Student: The target is bacterial ribosomal protein uS15. Its site is mostly helical, mixing lysines and arginines with hydrophobic patches.

Target: MGLDTSTKKQIINDHKLNDSDTGSTEVQIAILTKRILGLTDHLIQHNHDEITRRGLLRLVSQRRKLLRYLKSENTQRYLSIIATLNLRK

Starting antibody Fv: VH: EVQLVESGGGLVQPGGSLRLSCATSGYTRSFPLVHWMRQAPGKGLEWVAGIDTEDNEKSHNQRFMDRFTISVDKSTSTAYMQMNSLRAEDTAVYYCARGGDGSNGELLFTLAVWGQGTLVTVSS VL: DIQMTQSPSSLSASVGDRVTITCRASQDIDFFLNWYQQKPGKAPKLLIYYANNLASGVPSRFSGSGSGTDYTLTISSLQPEDFATYYCQQRDDDAYTFGQGTKVEIK

Computed backbone of the complex, before any changes:
């Protein structure tokens, strides 16, 4: 189950680079992180759900690629987003 | 300016093989994701396979049952797709495409840059 | 894999009309959707990325909207050069599934 509309709006507002930004690396990483946390919580209670586990792994891979890009292009933005979202490298 | 040029298409008999190439020019390093799409005559677009050129992580459309294998030579900035056991229904124009950088990474998971396409005809 | 259902399959409209094309995903894709324009004999061109952002050089009459499973491409005032086939494409999983396309014909 994906994010509801109000949660998506809040995440975009919290991470946008400017008022028109709905798709920057930071916005995408933040949305992926919220989804990853939700699937992780589901799997704690349903640890044999292999369909969801595969979906989680795909989201983690996508987030890793965005973080890799951001780190190479702007180290300060990278450090800011991992601190804000409490992520490990 | 980034450009992609496909090559390797042609006429082949059923059961044959072809290797398609996707060469990048005008840019030394930009974005690691490369994808192949195809479009049969008069039909819509179909995604075939993709590769992350930094770590060689691959994805493929299961519809082709591993008959198509994607690879990359990073030193020459060329991606390849090996197509084996070709069938008449594989007749299509094959495109390669990759994402763009954008100003803020927004185009990473897009198909912002496309080649011109290369025609593969599978006919007895 | 995520399936993408696009509607209508074709439409005919006059210059100046507002045109709306819809795309439905088989599961929630959380804005991870792009739109492309393809003219006959040409490779597709990116129009909209991440559901509602215009790609560089795309006229402002194009817009994207939607969330969850339901997404919309709108052309606010159709121009003669907008004769093309339009595709949605999800990027929420590694399969990059396209919709079947919508052909827009201008009278």
């Amino acid at each position: 189950m994906g994010l509801d509309t109000s949660t998506k709006k809040q995440i975009i507002n919290d991470h946008k680079l400017n008022d028109s930004d709905t798709g920057s690396t930071e916005v995408q990483i933040a949305i992926l992180t919220k989804r990853i946390l939700g699937l992780t919580d589901h799997l704690i209670q349903h640890n044999h759900d292999e369909i969801t586990r595969r979906g989680l792994l795909r989201l983690v891979s996508q987030r890793r690629k965005l973080l890799r890009y951001l780190k190479s292009e702007n180290t300060q933005r990278y450090l800011s987003i991992i601190a804000t979202l409490n992520l490990r490298k | 300016e980034v450009q992609l040029v496909e090559s390797g298409g042609g006429l082949v008999q059923p059961g044959g093989s072809l290797r398609l190439s996707c060469a990048t020019s005008g840019y030394t390093r930009s974005f690691p994701l490369v994808h192949w799409m195809r479009q049969a005559p008069g039909k819509g677009l179909e995604w075939v396979a993709g590769i992350d050129t930094e770590d060689n992580e691959k994805s493929h459309n299961q519809r082709f049952m591993d008959r198509f294998t994607i690879s990359v030579d990073k030193s020459t900035s060329t991606a390849y797709m090996q197509m084996n056991s070709l069938r008449a229904e594989d007749t299509a124009v094959y495109y390669c495409a990759r994402g763009g950088d954008g100003s803020n990474g927004e185009l990473l998971f897009t198909l912002a840059v496309w080649g011109q396409g290369t025609l593969v005809t599978v006919s007895s | 894999d995520i399936q993408m259902t696009q509607s209508p399959s074709s439409l005919s409209a006059s210059v100046g009309d507002r045109v709306t094309i819809t795309c439905r995903a088989s599961q929630d894709i959380d804005f991870f959707l792009n739109w492309y324009q393809q003219k006959p004999g040409k490779a597709p061109k990116l129009l909209i990325y991440y559901a509602n952002n215009l790609a560089s050089g795309v006229p402002s009459r194009f817009s994207g909207s939607g969330s969850g499973t339901d997404y919309t491409l709108t052309i606010s005032s159709l121009q003669p050069e907008d004769f093309a086939t339009y595709y949605c494409q999800q990027r929420d999983d590694d399969a990059y599934t396209f919709g079947q396309g919508t052909k827009v014909e201008i009278k």

Tutor: Every structure and outcome here comes from computation, not from an assay. H: and L: mark the heavy and light chains, each numbered sequentially; unprefixed residues are the target's.

Student: The first round is H:Thr53→Ser + L:Asp28→Ile. H:Thr53 has no stable contact, while L:Asp28 touches Gly2 and salt-bridges Lys8. Is the variant predicted to bind more strongly?

Tutor: Yes, and it becomes the working design. L:Ile28 keeps Gly2 and H:Ser53 stays uninvolved. Both L:Ile28 and L:Asp30 now lack a bridge to Lys8, so those bridges seem dispensable, though neither edit can be credited alone.

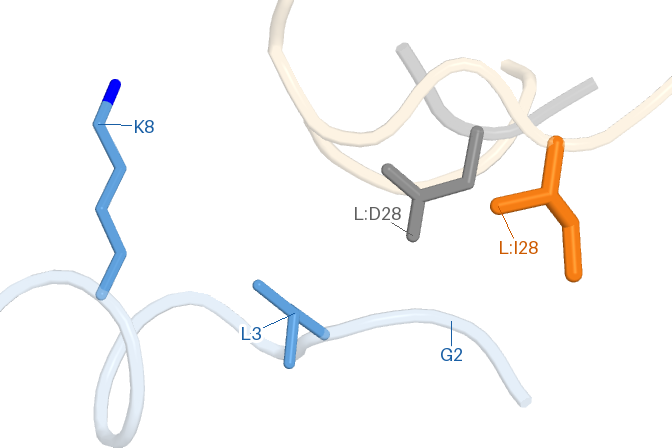
L:Asp28→Ile, with the old side chain gray, the new one orange, and target Gly2, Leu3 and Lys8 blue. Here and below, any dashes link polar atoms that lie close in one sampled model; the discussion ignores those that don't recur across predictions.

Student: H:Glu106 rests against Gly23. Suppose I claim H:Glu106→Lys improves binding. Do you agree?

Tutor: I disagree; modelled binding is worse. Lysine reaches Gly23 and Ser24, but H:Asn104 loses Leu17, Ser24 and its backbone pairing with Thr25. The charge reversal may shift this loop.

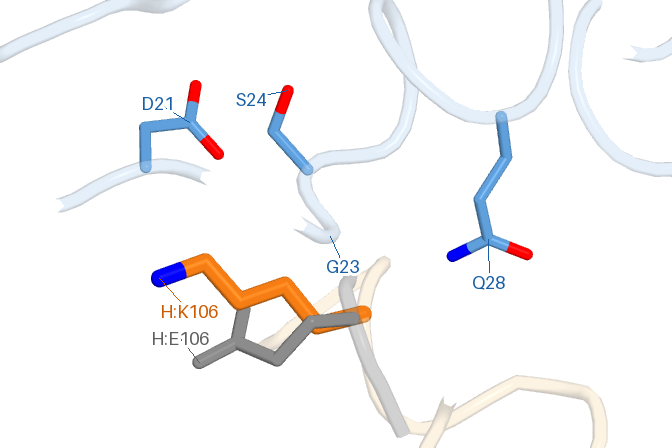
H:Glu106→Lys beside Gly23 and Ser24.

Student: What is L:Tyr50→Leu + L:Tyr96→Arg likely to do? L:Tyr50 contacts Lys8, Gln28 and Ile31; L:Tyr96 has no steady partner.

Tutor: Enhance predicted binding, so both edits stay. L:Leu50 retains only Lys8, and L:Arg96 makes no lasting contact. L:Phe31 gains Thr5 and L:Phe32 gains Ile31, perhaps because the smaller leucine lets these rings settle, but the edits are not separated.

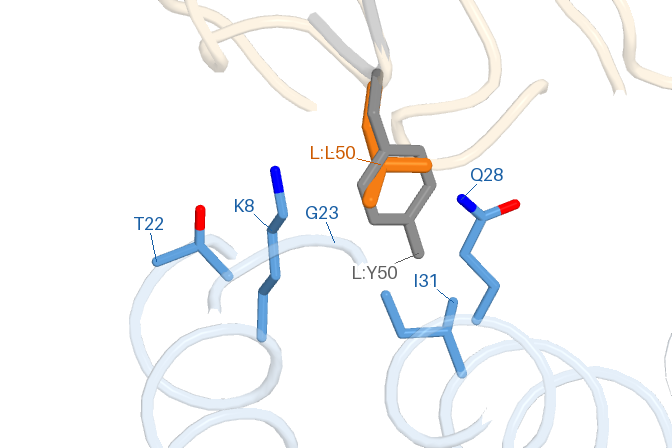
L:Tyr50→Leu near Lys8, Gln28 and Ile31.

Student: H:Asn56 sits clear of the target. Does H:Asn56→Gly make a better binder?

Tutor: No, the prediction is about the same, and asparagine stays. Glycine makes no contact either, which probably explains it.

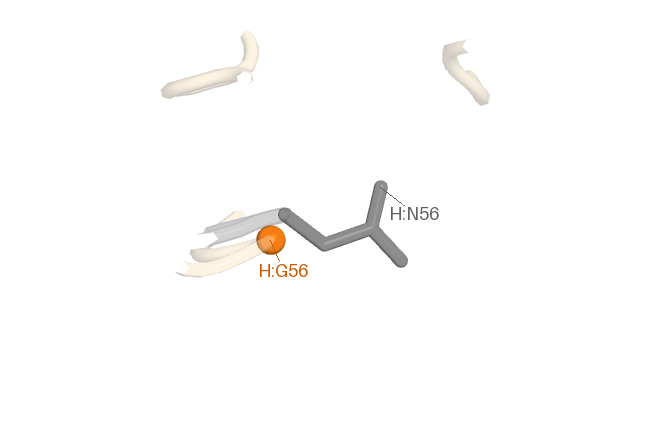
H:Asn56→Gly, with no target residue near enough to draw.

Student: Does H:Asp55→Glu + L:Phe32→Tyr leave affinity intact? H:Asp55 bridges Arg64, Lys65 and Arg68; L:Phe32 lies against Ile31, Leu32 and Gln62.

Tutor: No, computed affinity drops. H:Glu55 keeps the arginines but loses Lys65. L:Tyr32 hydrogen-bonds to the Gln28 backbone and leaves Gln62, which also loses its bonds with L:Arg91 and L:Asp92. The hydroxyl may fit this greasy patch poorly, though either edit could be responsible.

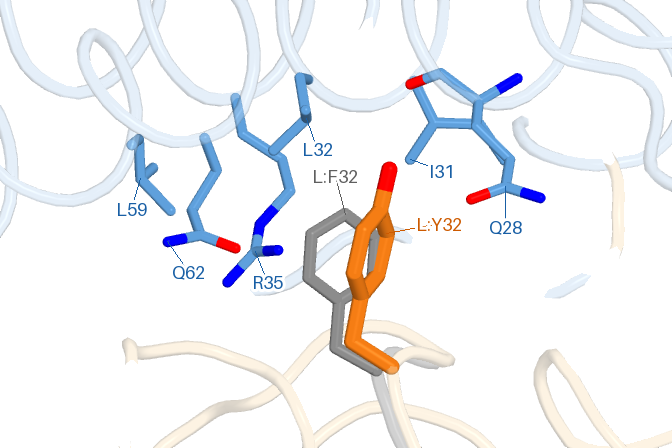
L:Phe32→Tyr among Gln28, Ile31, Leu32 and Gln62.

Student: H:Gly105 only grazes Thr25, Gln28 and Tyr69. Would you agree that H:Gly105→Asp beats the working design?

Tutor: No, it is predicted to bind worse. Aspartate bonds to Thr25, touches Tyr69 and bridges Arg77, yet H:Asn104 loses Leu17, Ser24 and its Thr25 backbone pairing. The new contacts apparently come at the expense of the loop's fit.

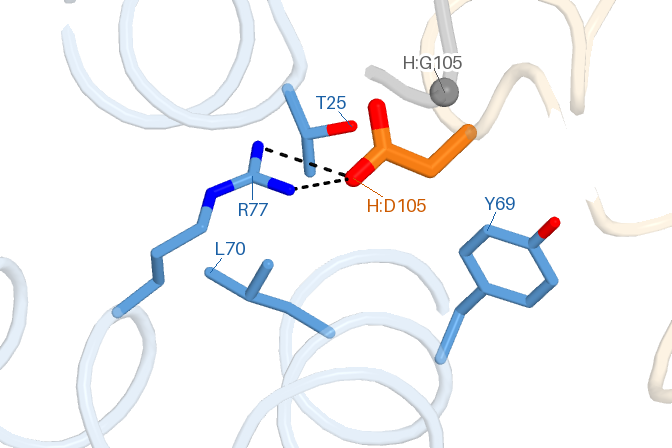
H:Gly105→Asp with Thr25, Tyr69 and Arg77.

Student: What should I expect from H:Leu108→Phe + L:Phe32→Tyr? H:Leu108 leans on Tyr69, and L:Phe32 on Ile31, Leu32 and Gln62.

Tutor: A large fall in predicted binding. H:Phe108 spreads over Lys65, Leu66 and Tyr69, while L:Tyr32 holds only Leu32. Two enlarged side chains may crowd the interface. Both rounds with L:Tyr32 fare badly, but neither isolates it.

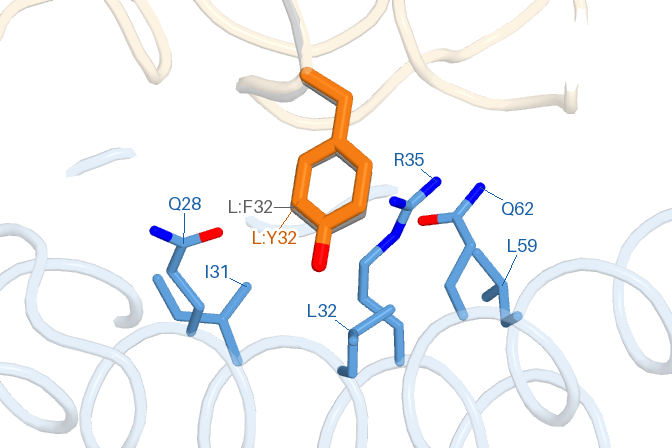
L:Phe32→Tyr facing Ile31, Leu32 and Gln62.

Student: Does H:Gly105→Asn + L:Leu50→Arg improve the binder? The glycine skims Thr25, Gln28 and Tyr69; the leucine meets Lys8 through packing and a backbone hydrogen bond.

Tutor: No, it is modelled as far worse. H:Asn105 engages Thr25 and Tyr69, while H:Asn104 suffers the same losses as with aspartate next door. L:Arg50 leaves Lys8 for Thr22 and Gly23. Loop distortion and repulsion from Lys8 could both contribute.

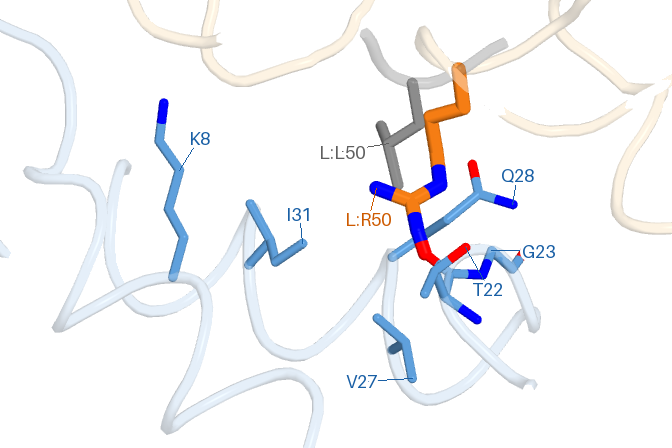
L:Leu50→Arg near Lys8, Thr22 and Gly23.

Student: L:Arg91 hydrogen-bonds to Gln28 and Gln62. Is affinity unchanged by L:Arg91→Ser?

Tutor: No, predicted affinity actually rises, and serine joins the working design. It merely brushes Gln62, but H:Asn104 and H:Gly105 gain backbone hydrogen bonds to Thr25. Removing the long side chain may let that heavy-chain loop seat better.

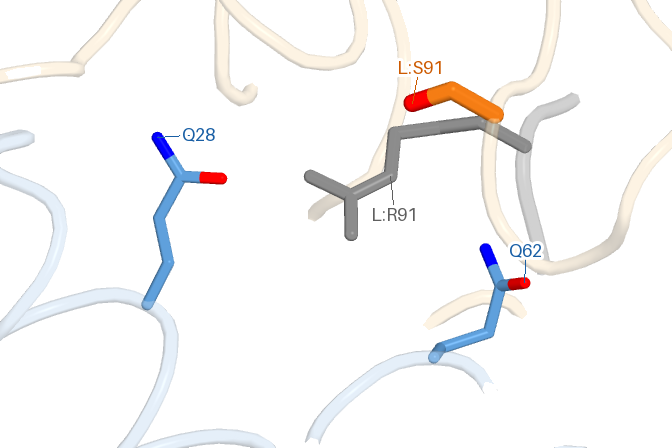
L:Arg91→Ser beside Gln28 and Gln62.

Student: L:Asp92 bridges Arg35 and Arg58. My claim is that L:Asp92→Tyr binds better. Agree or disagree?

Tutor: Disagree; computed binding is weaker. Tyrosine hydrogen-bonds to Arg35 and touches Leu59, but both bridges disappear. A spot between two arginines seems to need negative charge.

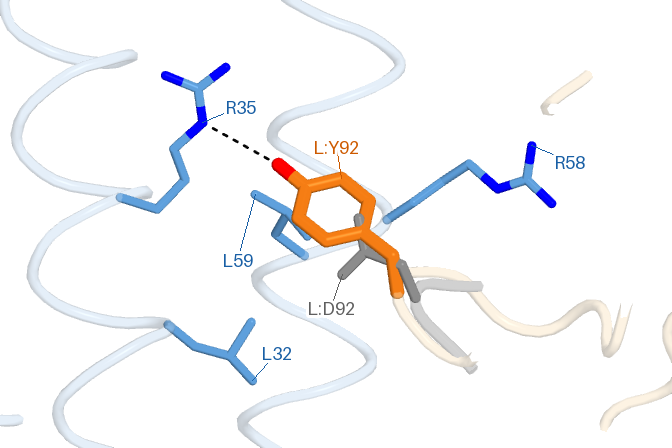
L:Asp92→Tyr with Arg35, Arg58 and Leu59.

Student: H:Ser30 lightly meets Tyr69, Ser72 and Glu73. What is H:Ser30→Arg likely to do?

Tutor: Next to nothing in the prediction, so serine stays. Arginine packs against Ser72 and hydrogen-bonds to it, but such a contact, probably exposed to water, may be worth little.

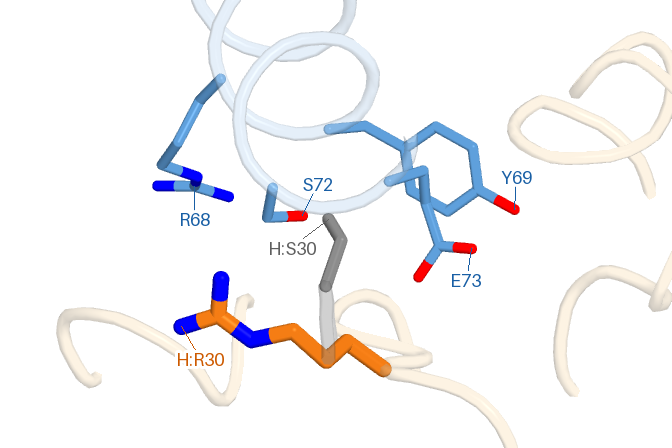
H:Ser30→Arg near Tyr69, Ser72 and Glu73.

Student: L:Asp30 touches Gly2, bonds to the Leu3 backbone and bridges Arg35; L:Asn53 hydrogen-bonds to Thr22. Does L:Asp30→Tyr + L:Asn53→Tyr make a better binder?

Tutor: No, a much worse one is predicted. L:Tyr30 lies against Gly2, Leu3 and Arg35, and L:Tyr53 against Thr22 and Ser24, but their polar bonds are gone. Packing apparently cannot replace those, though each edit's share is unknown.

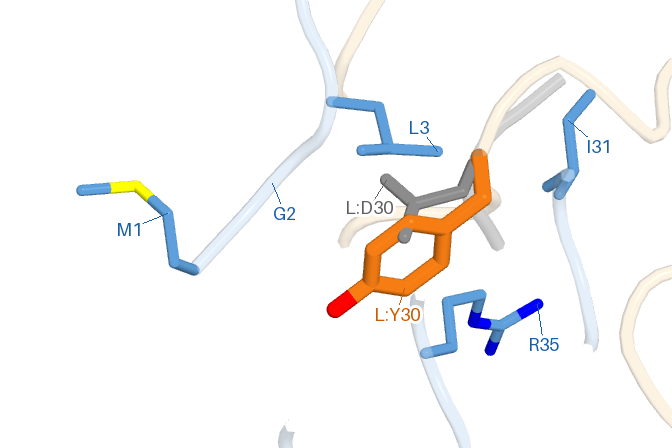
L:Asp30→Tyr beside Gly2, Leu3 and Arg35.

Student: Does affinity hold with L:Phe31→Met + L:Asp94→Tyr? L:Phe31 covers Leu3, Thr5 and Lys8, and L:Asp94 bridges Lys65.

Tutor: No, modelled affinity falls sharply. L:Met31 keeps only Lys8, and L:Tyr94 touches Lys65 without pairing with its charge. Either loss, or both, may matter.

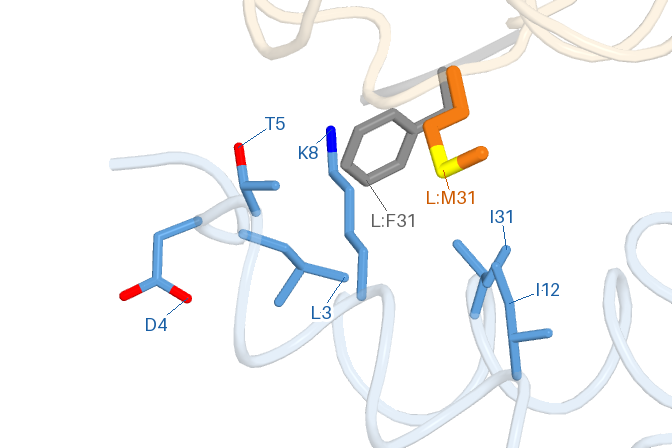
L:Phe31→Met with Leu3, Thr5 and Lys8.

Student: H:Asp55 now bridges Arg64 and Arg68. Is the H:Asp55→Ser variant a stronger binder?

Tutor: No, it is expected to bind about as well, and aspartate stays. Serine scarcely reaches Arg68, but H:Asp52 and H:Glu57 also pair with these arginines, perhaps making the lost bridges redundant.

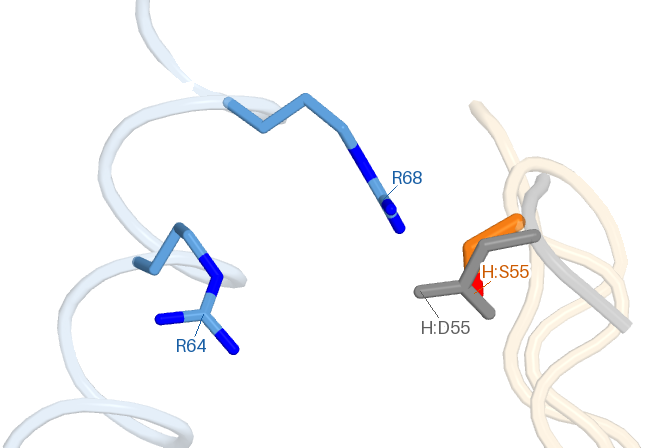
H:Asp55→Ser facing Arg64 and Arg68.

Student: Take L:Phe31→Asp, replacing the ring on Leu3, Thr5 and Lys8. Do you agree that it binds better?

Tutor: I disagree; predicted binding is worse. Aspartate bridges Lys8 but gives up Leu3 and Thr5, and L:Leu50 loses Lys8. As the methionine round also suggests, the ring's broad coverage seems to be what counts.

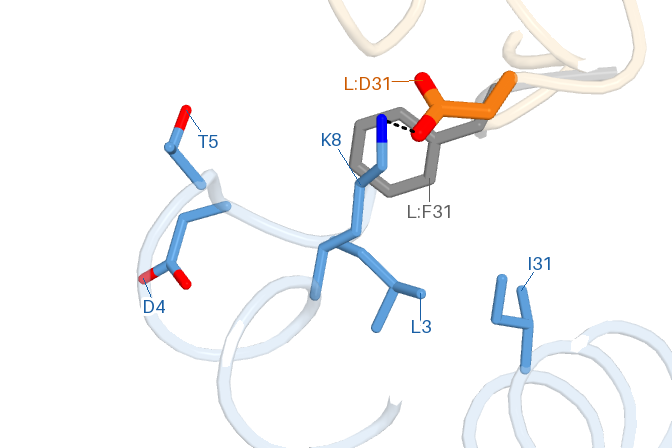
L:Phe31→Asp near Leu3, Thr5 and Lys8.

Student: Which design comes out best?

Tutor: The one carrying H:Thr53→Ser + L:Asp28→Ile + L:Tyr50→Leu + L:Arg91→Ser + L:Tyr96→Arg. It is predicted to bind far better than the start, with a confidently modelled interface.

Final design: VH: EVQLVESGGGLVQPGGSLRLSCATSGYTRSFPLVHWMRQAPGKGLEWVAGIDSEDNEKSHNQRFMDRFTISVDKSTSTAYMQMNSLRAEDTAVYYCARGGDGSNGELLFTLAVWGQGTLVTVSS VL: DIQMTQSPSSLSASVGDRVTITCRASQIIDFFLNWYQQKPGKAPKLLIYLANNLASGVPSRFSGSGSGTDYTLTISSLQPEDFATYYCQQSDDDARTFGQGTKVEIK

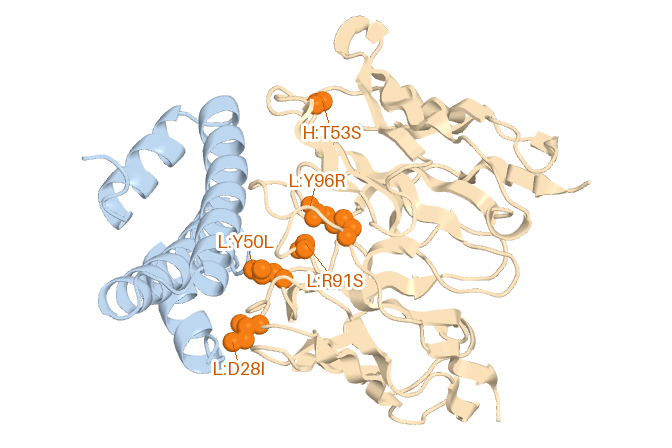
The final complex, with the target pale blue, the binder pale orange and side chains changed from the start as orange spheres.

Student: So what does this target want from a binder?

Tutor: The predictions favor well-placed acids facing its basic residues. The clearest case is L:Asp92, between Arg35 and Arg58; paired edits also support L:Asp30 at Arg35 and L:Asp94 at Lys65. Within the acidic cluster facing Arg64 and Arg68, H:Asp55 seems expendable.

They also favor hydrophobic coverage, with L:Phe31 over Leu3, Thr5 and Lys8, and probably L:Phe32 on Ile31 and Leu32, while H:Leu108 and H:Phe109 cover the patch around Leu66. Small residues, H:Gly105 and L:Ser91, appear to let H:Asn104 settle against Thr25.

They argue against lysine in place of H:Glu106, tyrosines in place of those light-chain acids, and adding a salt bridge that costs a neighbor its fit.